Designing an antibody Fv against a Bacillales pullulanase

The antibody covers a surface of pullulanase formed by the first strand of the chain shown, a helix near its end and the tail that follows. The structures and effects described here come from a structural model, so they are plausible predictions that no experiment has checked.

Target sequence: MIKITEFTVEKINDPFGILTGDRYEYMLELDVPEDDELYTETGVSVKVIFRVEDGNRGIVKYDLMDKATSQPMDFELEDDEYAAIESFCLSNLPEEA

Starting antibody: VH: QVQLQQPGAELVKPGASVKLSCKASGYTSTLAAFHWVKQRPGRGLEWIGRINLSNGRTAYNEKFKSKATLTVDKPSSTAYMALSSLTSADSAVYYCAREDLSGFNGLEYWGQGTTLTVSS VL: QAVVTQESALTTSPGETVTLTCRSSTGAVTKYHFANWVQEKPDHLFTGLIGGFGNRIPGVPARFSGSLIGDKAALTITGGQTEDEAIYFCALQHDVVWVFGGGTKLTVL

Predicted structure:
Amino acid sequence: MIKITEFTVEKINDPFGILTGDRYEYMLELDVPEDDELYTETGVSVKVIFRVEDGNRGIVKYDLMDKATSQPMDFELEDDEYAAIESFCLSNLPEEA
Amino acid sequence: QVQLQQPGAELVKPGASVKLSCKASGYTSTLAAFHWVKQRPGRGLEWIGRINLSNGRTAYNEKFKSKATLTVDKPSSTAYMALSSLTSADSAVYYCAREDLSGFNGLEYWGQGTTLTVSS
Amino acid sequence: QAVVTQESALTTSPGETVTLTCRSSTGAVTKYHFANWVQEKPDHLFTGLIGGFGNRIPGVPARFSGSLIGDKAALTITGGQTEDEAIYFCALQHDVVWVFGGGTKLTVL
Repeated sequence: MIKITEFTVEKINDPFGILTGDRYEYMLELDVPEDDELYTETGVSVKVIFRVEDGNRGIVKYDLMDKATSQPMDFELEDDEYAAIESFCLSNLPEEA
Repeated sequence: QVQLQQPGAELVKPGASVKLSCKASGYTSTLAAFHWVKQRPGRGLEWIGRINLSNGRTAYNEKFKSKATLTVDKPSSTAYMALSSLTSADSAVYYCAREDLSGFNGLEYWGQGTTLTVSS
Repeated sequence: QAVVTQESALTTSPGETVTLTCRSSTGAVTKYHFANWVQEKPDHLFTGLIGGFGNRIPGVPARFSGSLIGDKAALTITGGQTEDEAIYFCALQHDVVWVFGGGTKLTVL
């Protein structure tokens, strides 16, 4: 299982009201086991766009990135990793306005 | 490893308030939430609420929303639950539990509970 | 509010496999209910066993496993031991609200 060591979260501005519900940008830093396909020596970051809508909460999209270079990595999260990150985002939403 | 320290007992009078503490010790991540749970004989466990250590966000069982107030002191890794307007129905054992938000280990660590007695 | 239901009591023997279940009144238990399993031993000694993804908490014996079976969360003890005699609680998360089951008293004879 992955570990999340640090994160930031910001609410995404939608001044024109185009998006339904609220969107949040998470930046997650991961500690990945050496035997995992995602492992890199410099570390992995995940950028997550998380949606909160009445009765509907989840990941809209995510990007895996090399922590040192900030370059996108062309990999997919495994199902358990995806669910873990989704749970983390749900648990760490900022205070509601 | 991680230990959650709670006072063993509190004795208070009806109508008073009390503030219960739960101090986490050992080497711990700040990516955690503290849960509070009430246990009375024959009534199982009742979830009161949780508080996120990193940002102070709370969630409450609706039943306890007017009774309990959760706070946290991040530097000392100490969670608090204030209970107001105490009655004999509030006499119970109150546990804190630490949820791991980093490695996803759930309700990994539990305190040994504080026995609250509300008596004239 | 959701009600979480567990068997009130189960009996097993040393070396046998036993499965405890956890059901929600709102419908099928899914991976998004993040079922936790907790053991209570005498003198109110609570310890976590299984995290929200069926993952065994570090230090928990390998005989304990968490899963989803049909519409329920399940705790399986493979080759149960006499020290496994305890009360086992599940907790399900419905959005941000957690609900504990009533607990299963496991007797090992």

Numbering is sequential along each chain. Antibody residues are marked heavy or light, and all others belong to the target.

Heavy Ser102, in CDR-H3, hydrogen-bonds to the backbone of Ile4 in the target's strand. What does heavy S102D do? It is predicted to impair binding severely, leaving no reliable pose. Pairing backbone to backbone probably leaves little room or water for a carboxylate.

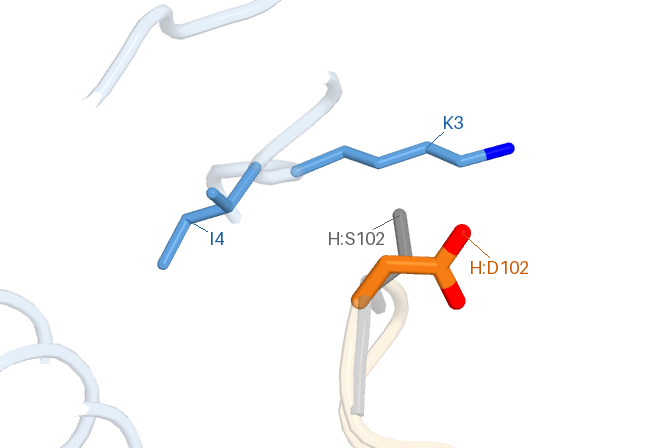
Heavy S102D beside target Lys3 and Ile4, with the old side chain gray, the new one orange and target residues blue. Here and below, any dashes link polar atoms that lie close in one sampled model; some don't hold up in repeat predictions, and the text doesn't count them.

Heavy Phe104 lies between strand and helix, against Met1, Ile4, Ala84 and Phe88. How does heavy F104G fare? The mutation is predicted to be strongly deleterious, and the antibody cannot be placed with confidence. Removing the ring likely empties a hydrophobic pocket and loosens the loop.

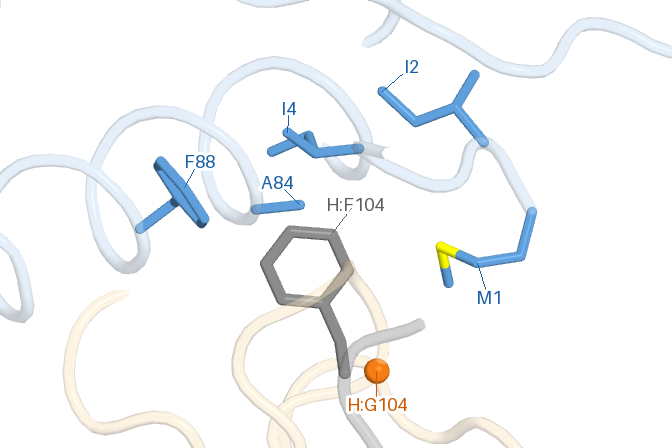
Heavy F104G with target Met1, Ile2, Ile4, Ala84 and Phe88.

Heavy Leu31, in CDR-H1, rests on Ile4, Thr5, Phe7 and Phe88. What if heavy L31N is paired with heavy F104P in that pocket? Predicted binding falls sharply, with no dependable pose. Both mutations reduce nonpolar cover around Phe88, a plausible cause, though their effects cannot be separated.

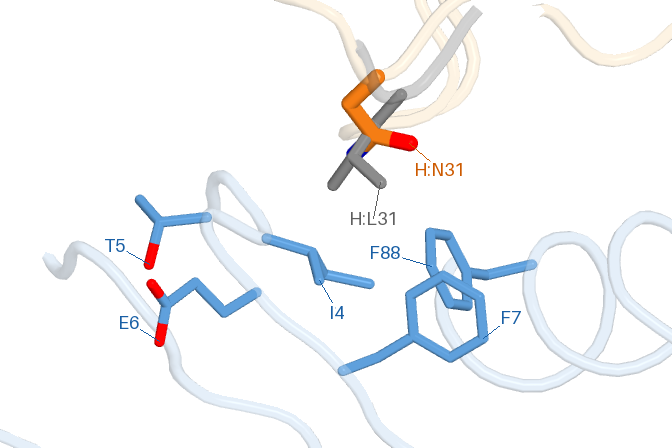
Heavy L31N, overlaid on the earlier pose, with target Ile4, Thr5, Glu6, Phe7 and Phe88.

Heavy Asn52, in CDR-H2, hydrogen-bonds to Asn92 and the Ser91 backbone, while heavy Gly103 skims Met1, Ile2 and Lys3. What follows from heavy N52Y with heavy G103F? The pair is predicted to be highly deleterious, and its contacts are uncertain. Either ring might crowd a site that held a small residue.

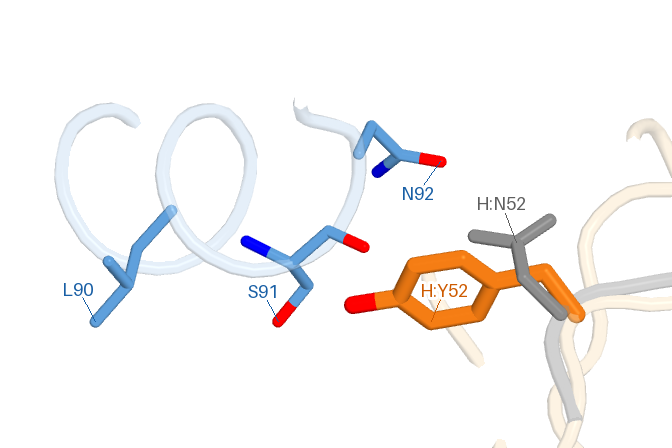
Heavy N52Y, overlaid on the earlier pose, with target Leu90, Ser91 and Asn92.

Light Tyr32 leans on Glu86 in the helix. What about light Y32R, with heavy G103R beside the strand and heavy F104I in the pocket? This mutant is predicted to impair binding greatly, and no convincing complex forms. Losing the pocket's aromatic ring could explain it, but either arginine may contribute.

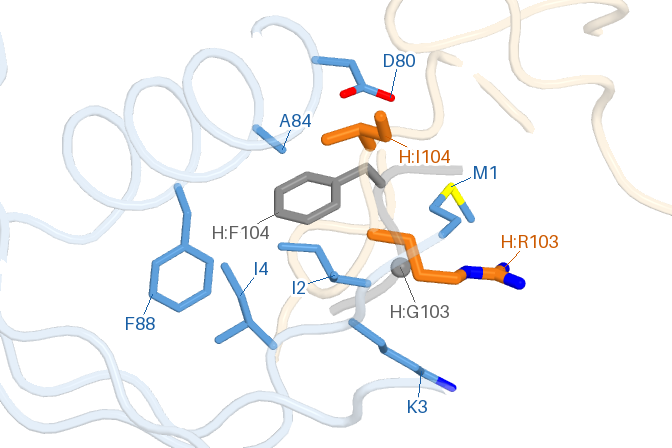
Heavy F104I and G103R with target Met1, Ile2, Lys3, Ile4, Asp80, Ala84 and Phe88.

Light Lys31, in CDR-L1, only grazes Ala83. Does light K31R change anything? It is predicted to improve binding, and this mutant replaces the starting antibody as the best design so far. The arginine lies against Ala83 and forms salt bridges with Asp79 and Asp80, while light Phe34 gains contact with Ala83. Since the charge is unchanged, the broad guanidinium group probably reaches this acidic patch better than lysine's amine.

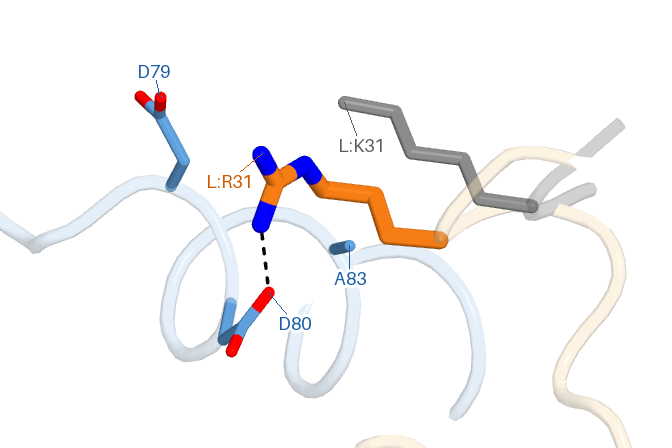
Light K31R with target Asp79, Asp80 and Ala83.

In that design, heavy Leu101 touches Ser91 and light Val96 touches Leu90. How do heavy L101F and light V96T affect it? Together they are predicted to be neutral, and neither is kept. The phenylalanine adds contact with Phe88, whereas the threonine leaves Leu90 and just brushes target Arg57. A gain and a loss may cancel.

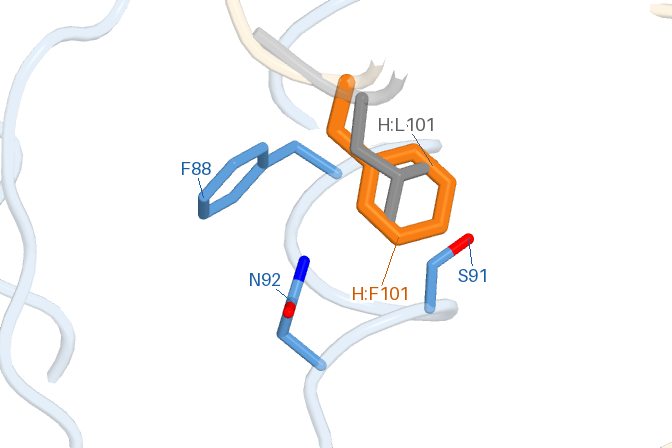
Heavy L101F with target Phe88, Ser91 and Asn92.

Light Phe53, in CDR-L2, covers Met1, Asp80, Ala83 and Ala84. What is the effect of light F53W? It is predicted to impair binding and is set aside. Tryptophan touches the same residues, so the contacts do not explain the decline.

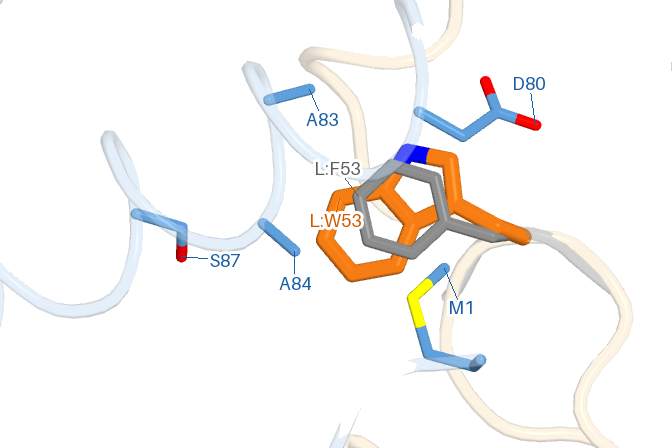
Light F53W with target Met1, Asp80, Ala83, Ala84 and Ser87.

Light Phe34 sits against Ala83 and Ser87, and heavy Gly103 still skims the target's first residues. What comes of heavy G103Q with light F34N? They are predicted to be very deleterious, with no trustworthy pose. The loop may need glycine's flexibility, the helix may need the ring's cover, or both.

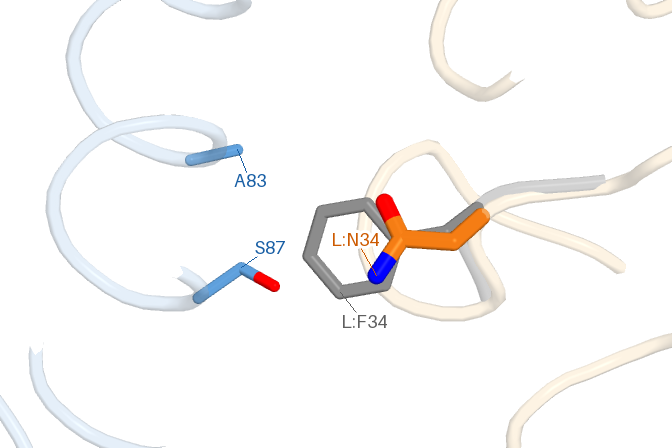
Light F34N, overlaid on the earlier pose, with target Ala83 and Ser87.

Heavy Leu31 now touches Thr5, Phe7 and Phe88, heavy Gly56 grazes Glu95, and light Phe53 spans Met1 and the helix. How does a mutant with heavy L31Y, heavy G56S and light F53V compare? Its predicted binding is far poorer and its placement uncertain. Tyrosine may be too bulky or valine too small, but no mutation is isolated.

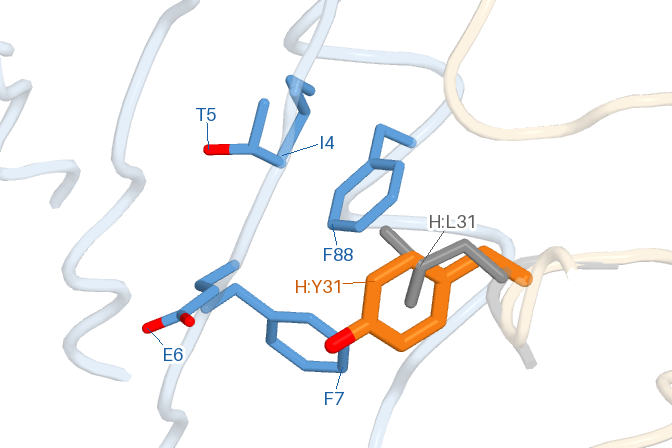
Heavy L31Y with target Ile4, Thr5, Glu6, Phe7 and Phe88.

Heavy Arg57 lies on Leu93 and hydrogen-bonds to the Pro94 backbone, while light Gln93 scarcely reaches Ser87. What happens when heavy R57V and light Q93R accompany light F53W over Met1 and the helix? The combination is predicted to be beneficial and becomes the best design so far. Valine settles against Pro94, Glu95 and Glu96, heavy Thr58 gains a hydrogen bond to Glu96, and light Arg93 makes one to Ser87. Meanwhile, heavy Asn55 loses its bond to the Asn92 backbone, and light Phe34 its helix contacts. The tryptophan keeps the same partners and is unfavorable alone, so the gain probably depends on one or both of the other mutations.

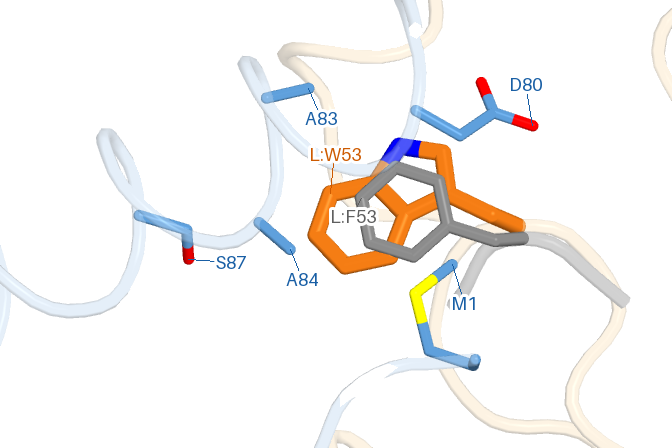
Light F53W with target Met1, Asp80, Ala83, Ala84 and Ser87.

Heavy Ser54 makes only glancing contact with Asn92, and heavy Leu31 still meets Thr5, Phe7 and Phe88. What do heavy L31I and heavy S54R do? They are predicted to improve binding, and both are carried forward. Isoleucine keeps Phe7 and Phe88, while arginine lies against Phe7 and forms a salt bridge with Glu6. That charge pair is a likely contributor, though isoleucine's shape may also matter.

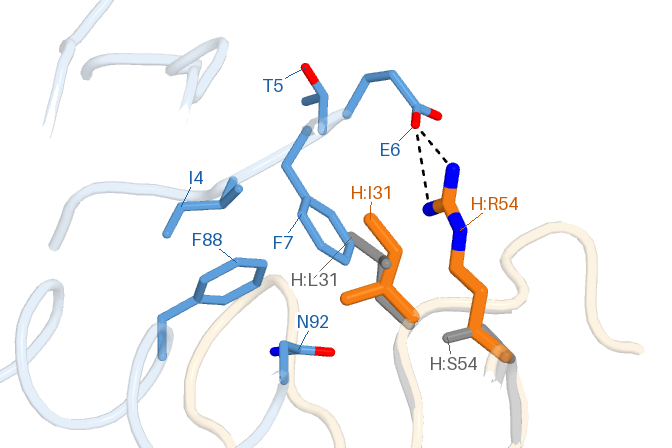
Heavy L31I and S54R with target Ile4, Thr5, Glu6, Phe7, Phe88 and Asn92.

At the helix's end, heavy Asn52 bonds to Ser91 and Asn92, and heavy Leu101 rests on Ser91. What results from heavy N52Q with heavy L101T? The pair is predicted to impair binding severely. Glutamine bonds to the Ser91 and Leu93 backbones but merely touches Asn92, threonine hardly reaches Phe88 and Asn92, and heavy Ser102 loses contact with Lys3. The lost Asn92 bond or looser CDR-H3 packing may be responsible.

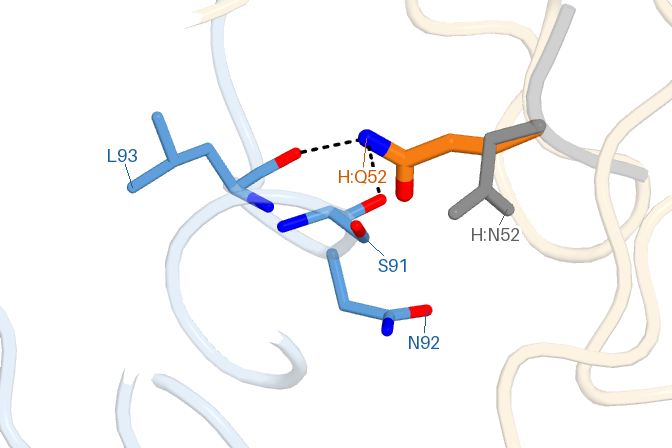
Heavy N52Q with target Ser91, Asn92 and Leu93.

Heavy Arg50 hydrogen-bonds to the Ser91 backbone, while light Arg31 touches Asp79 and Ala83 and pairs with Asp80. How do heavy R50S and light R31I fare? They are predicted to be strongly deleterious. Serine makes no lasting contact, and isoleucine keeps the packing without the salt bridge. Heavy Asn55 and light Phe34 regain their earlier contacts, but heavy Thr58 loses its Glu96 bond and light Asp95 its packing against target Arg57. Losing either arginine's polar interaction could account for the drop.

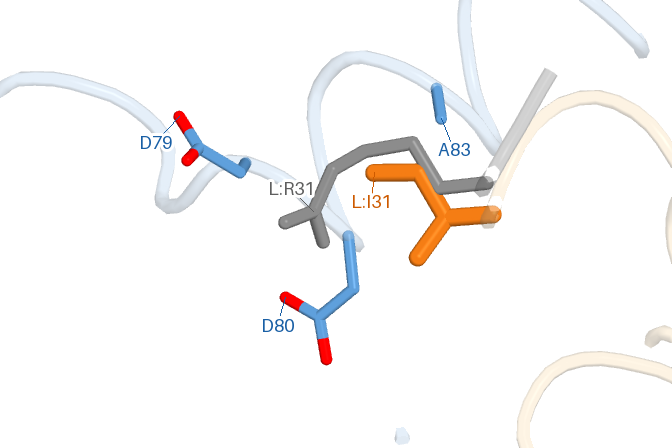
Light R31I with target Asp79, Asp80 and Ala83.

Along the helix, heavy Leu101 meets Ser91, light Arg31 pairs with Asp80, and light Arg93 bonds to Ser87. What about heavy L101T with light R31Y and light R93A? This mutant is predicted to impair binding greatly, and its pose is unresolved. It probably gives up too much of the hold on the helix, though no single mutation can be blamed.

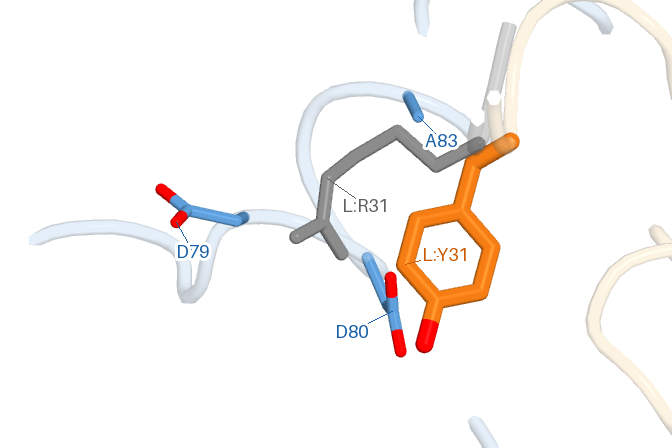
Light R31Y, overlaid on the earlier pose, with target Asp79, Asp80 and Ala83.

The best design overall carries heavy L31I, S54R and R57V with light K31R, F53W and Q93R, and is predicted to bind far better than the starting antibody.

Final antibody: VH: QVQLQQPGAELVKPGASVKLSCKASGYTSTIAAFHWVKQRPGRGLEWIGRINLRNGVTAYNEKFKSKATLTVDKPSSTAYMALSSLTSADSAVYYCAREDLSGFNGLEYWGQGTTLTVSS VL: QAVVTQESALTTSPGETVTLTCRSSTGAVTRYHFANWVQEKPDHLFTGLIGGWGNRIPGVPARFSGSLIGDKAALTITGGQTEDEAIYFCALRHDVVWVFGGGTKLTVL

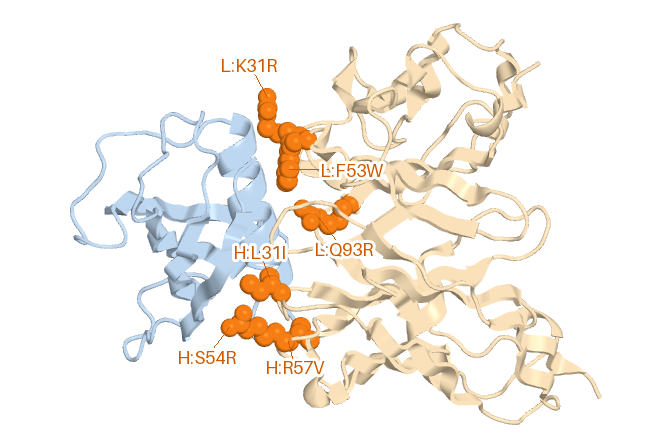
The final complex, with the target pale blue, the antibody pale orange and side chains that differ from the start as orange spheres.

The predictions favor a CDR-H3 with small, uncharged heavy Ser102 against the target's strand and aromatic heavy Phe104 among Ile4, Ala84 and Phe88, together with light Arg31 at the acidic start of the helix. Single mutations support each of these choices.

On the less direct evidence of combined mutations, they favor an aliphatic residue at heavy 31 over Phe7 and Phe88, heavy Arg54 near Glu6, heavy Val57 along the tail and light Arg93 at Ser87. They also favor keeping the hydrogen bonds of heavy Arg50 and heavy Asn52 at the helix's end, a large nonpolar residue at heavy 101 and glycine at heavy 103. They argue against aspartate at heavy 102, removing the ring at heavy 104, an uncharged residue at light 31, and enlarging light Phe53 to tryptophan on its own.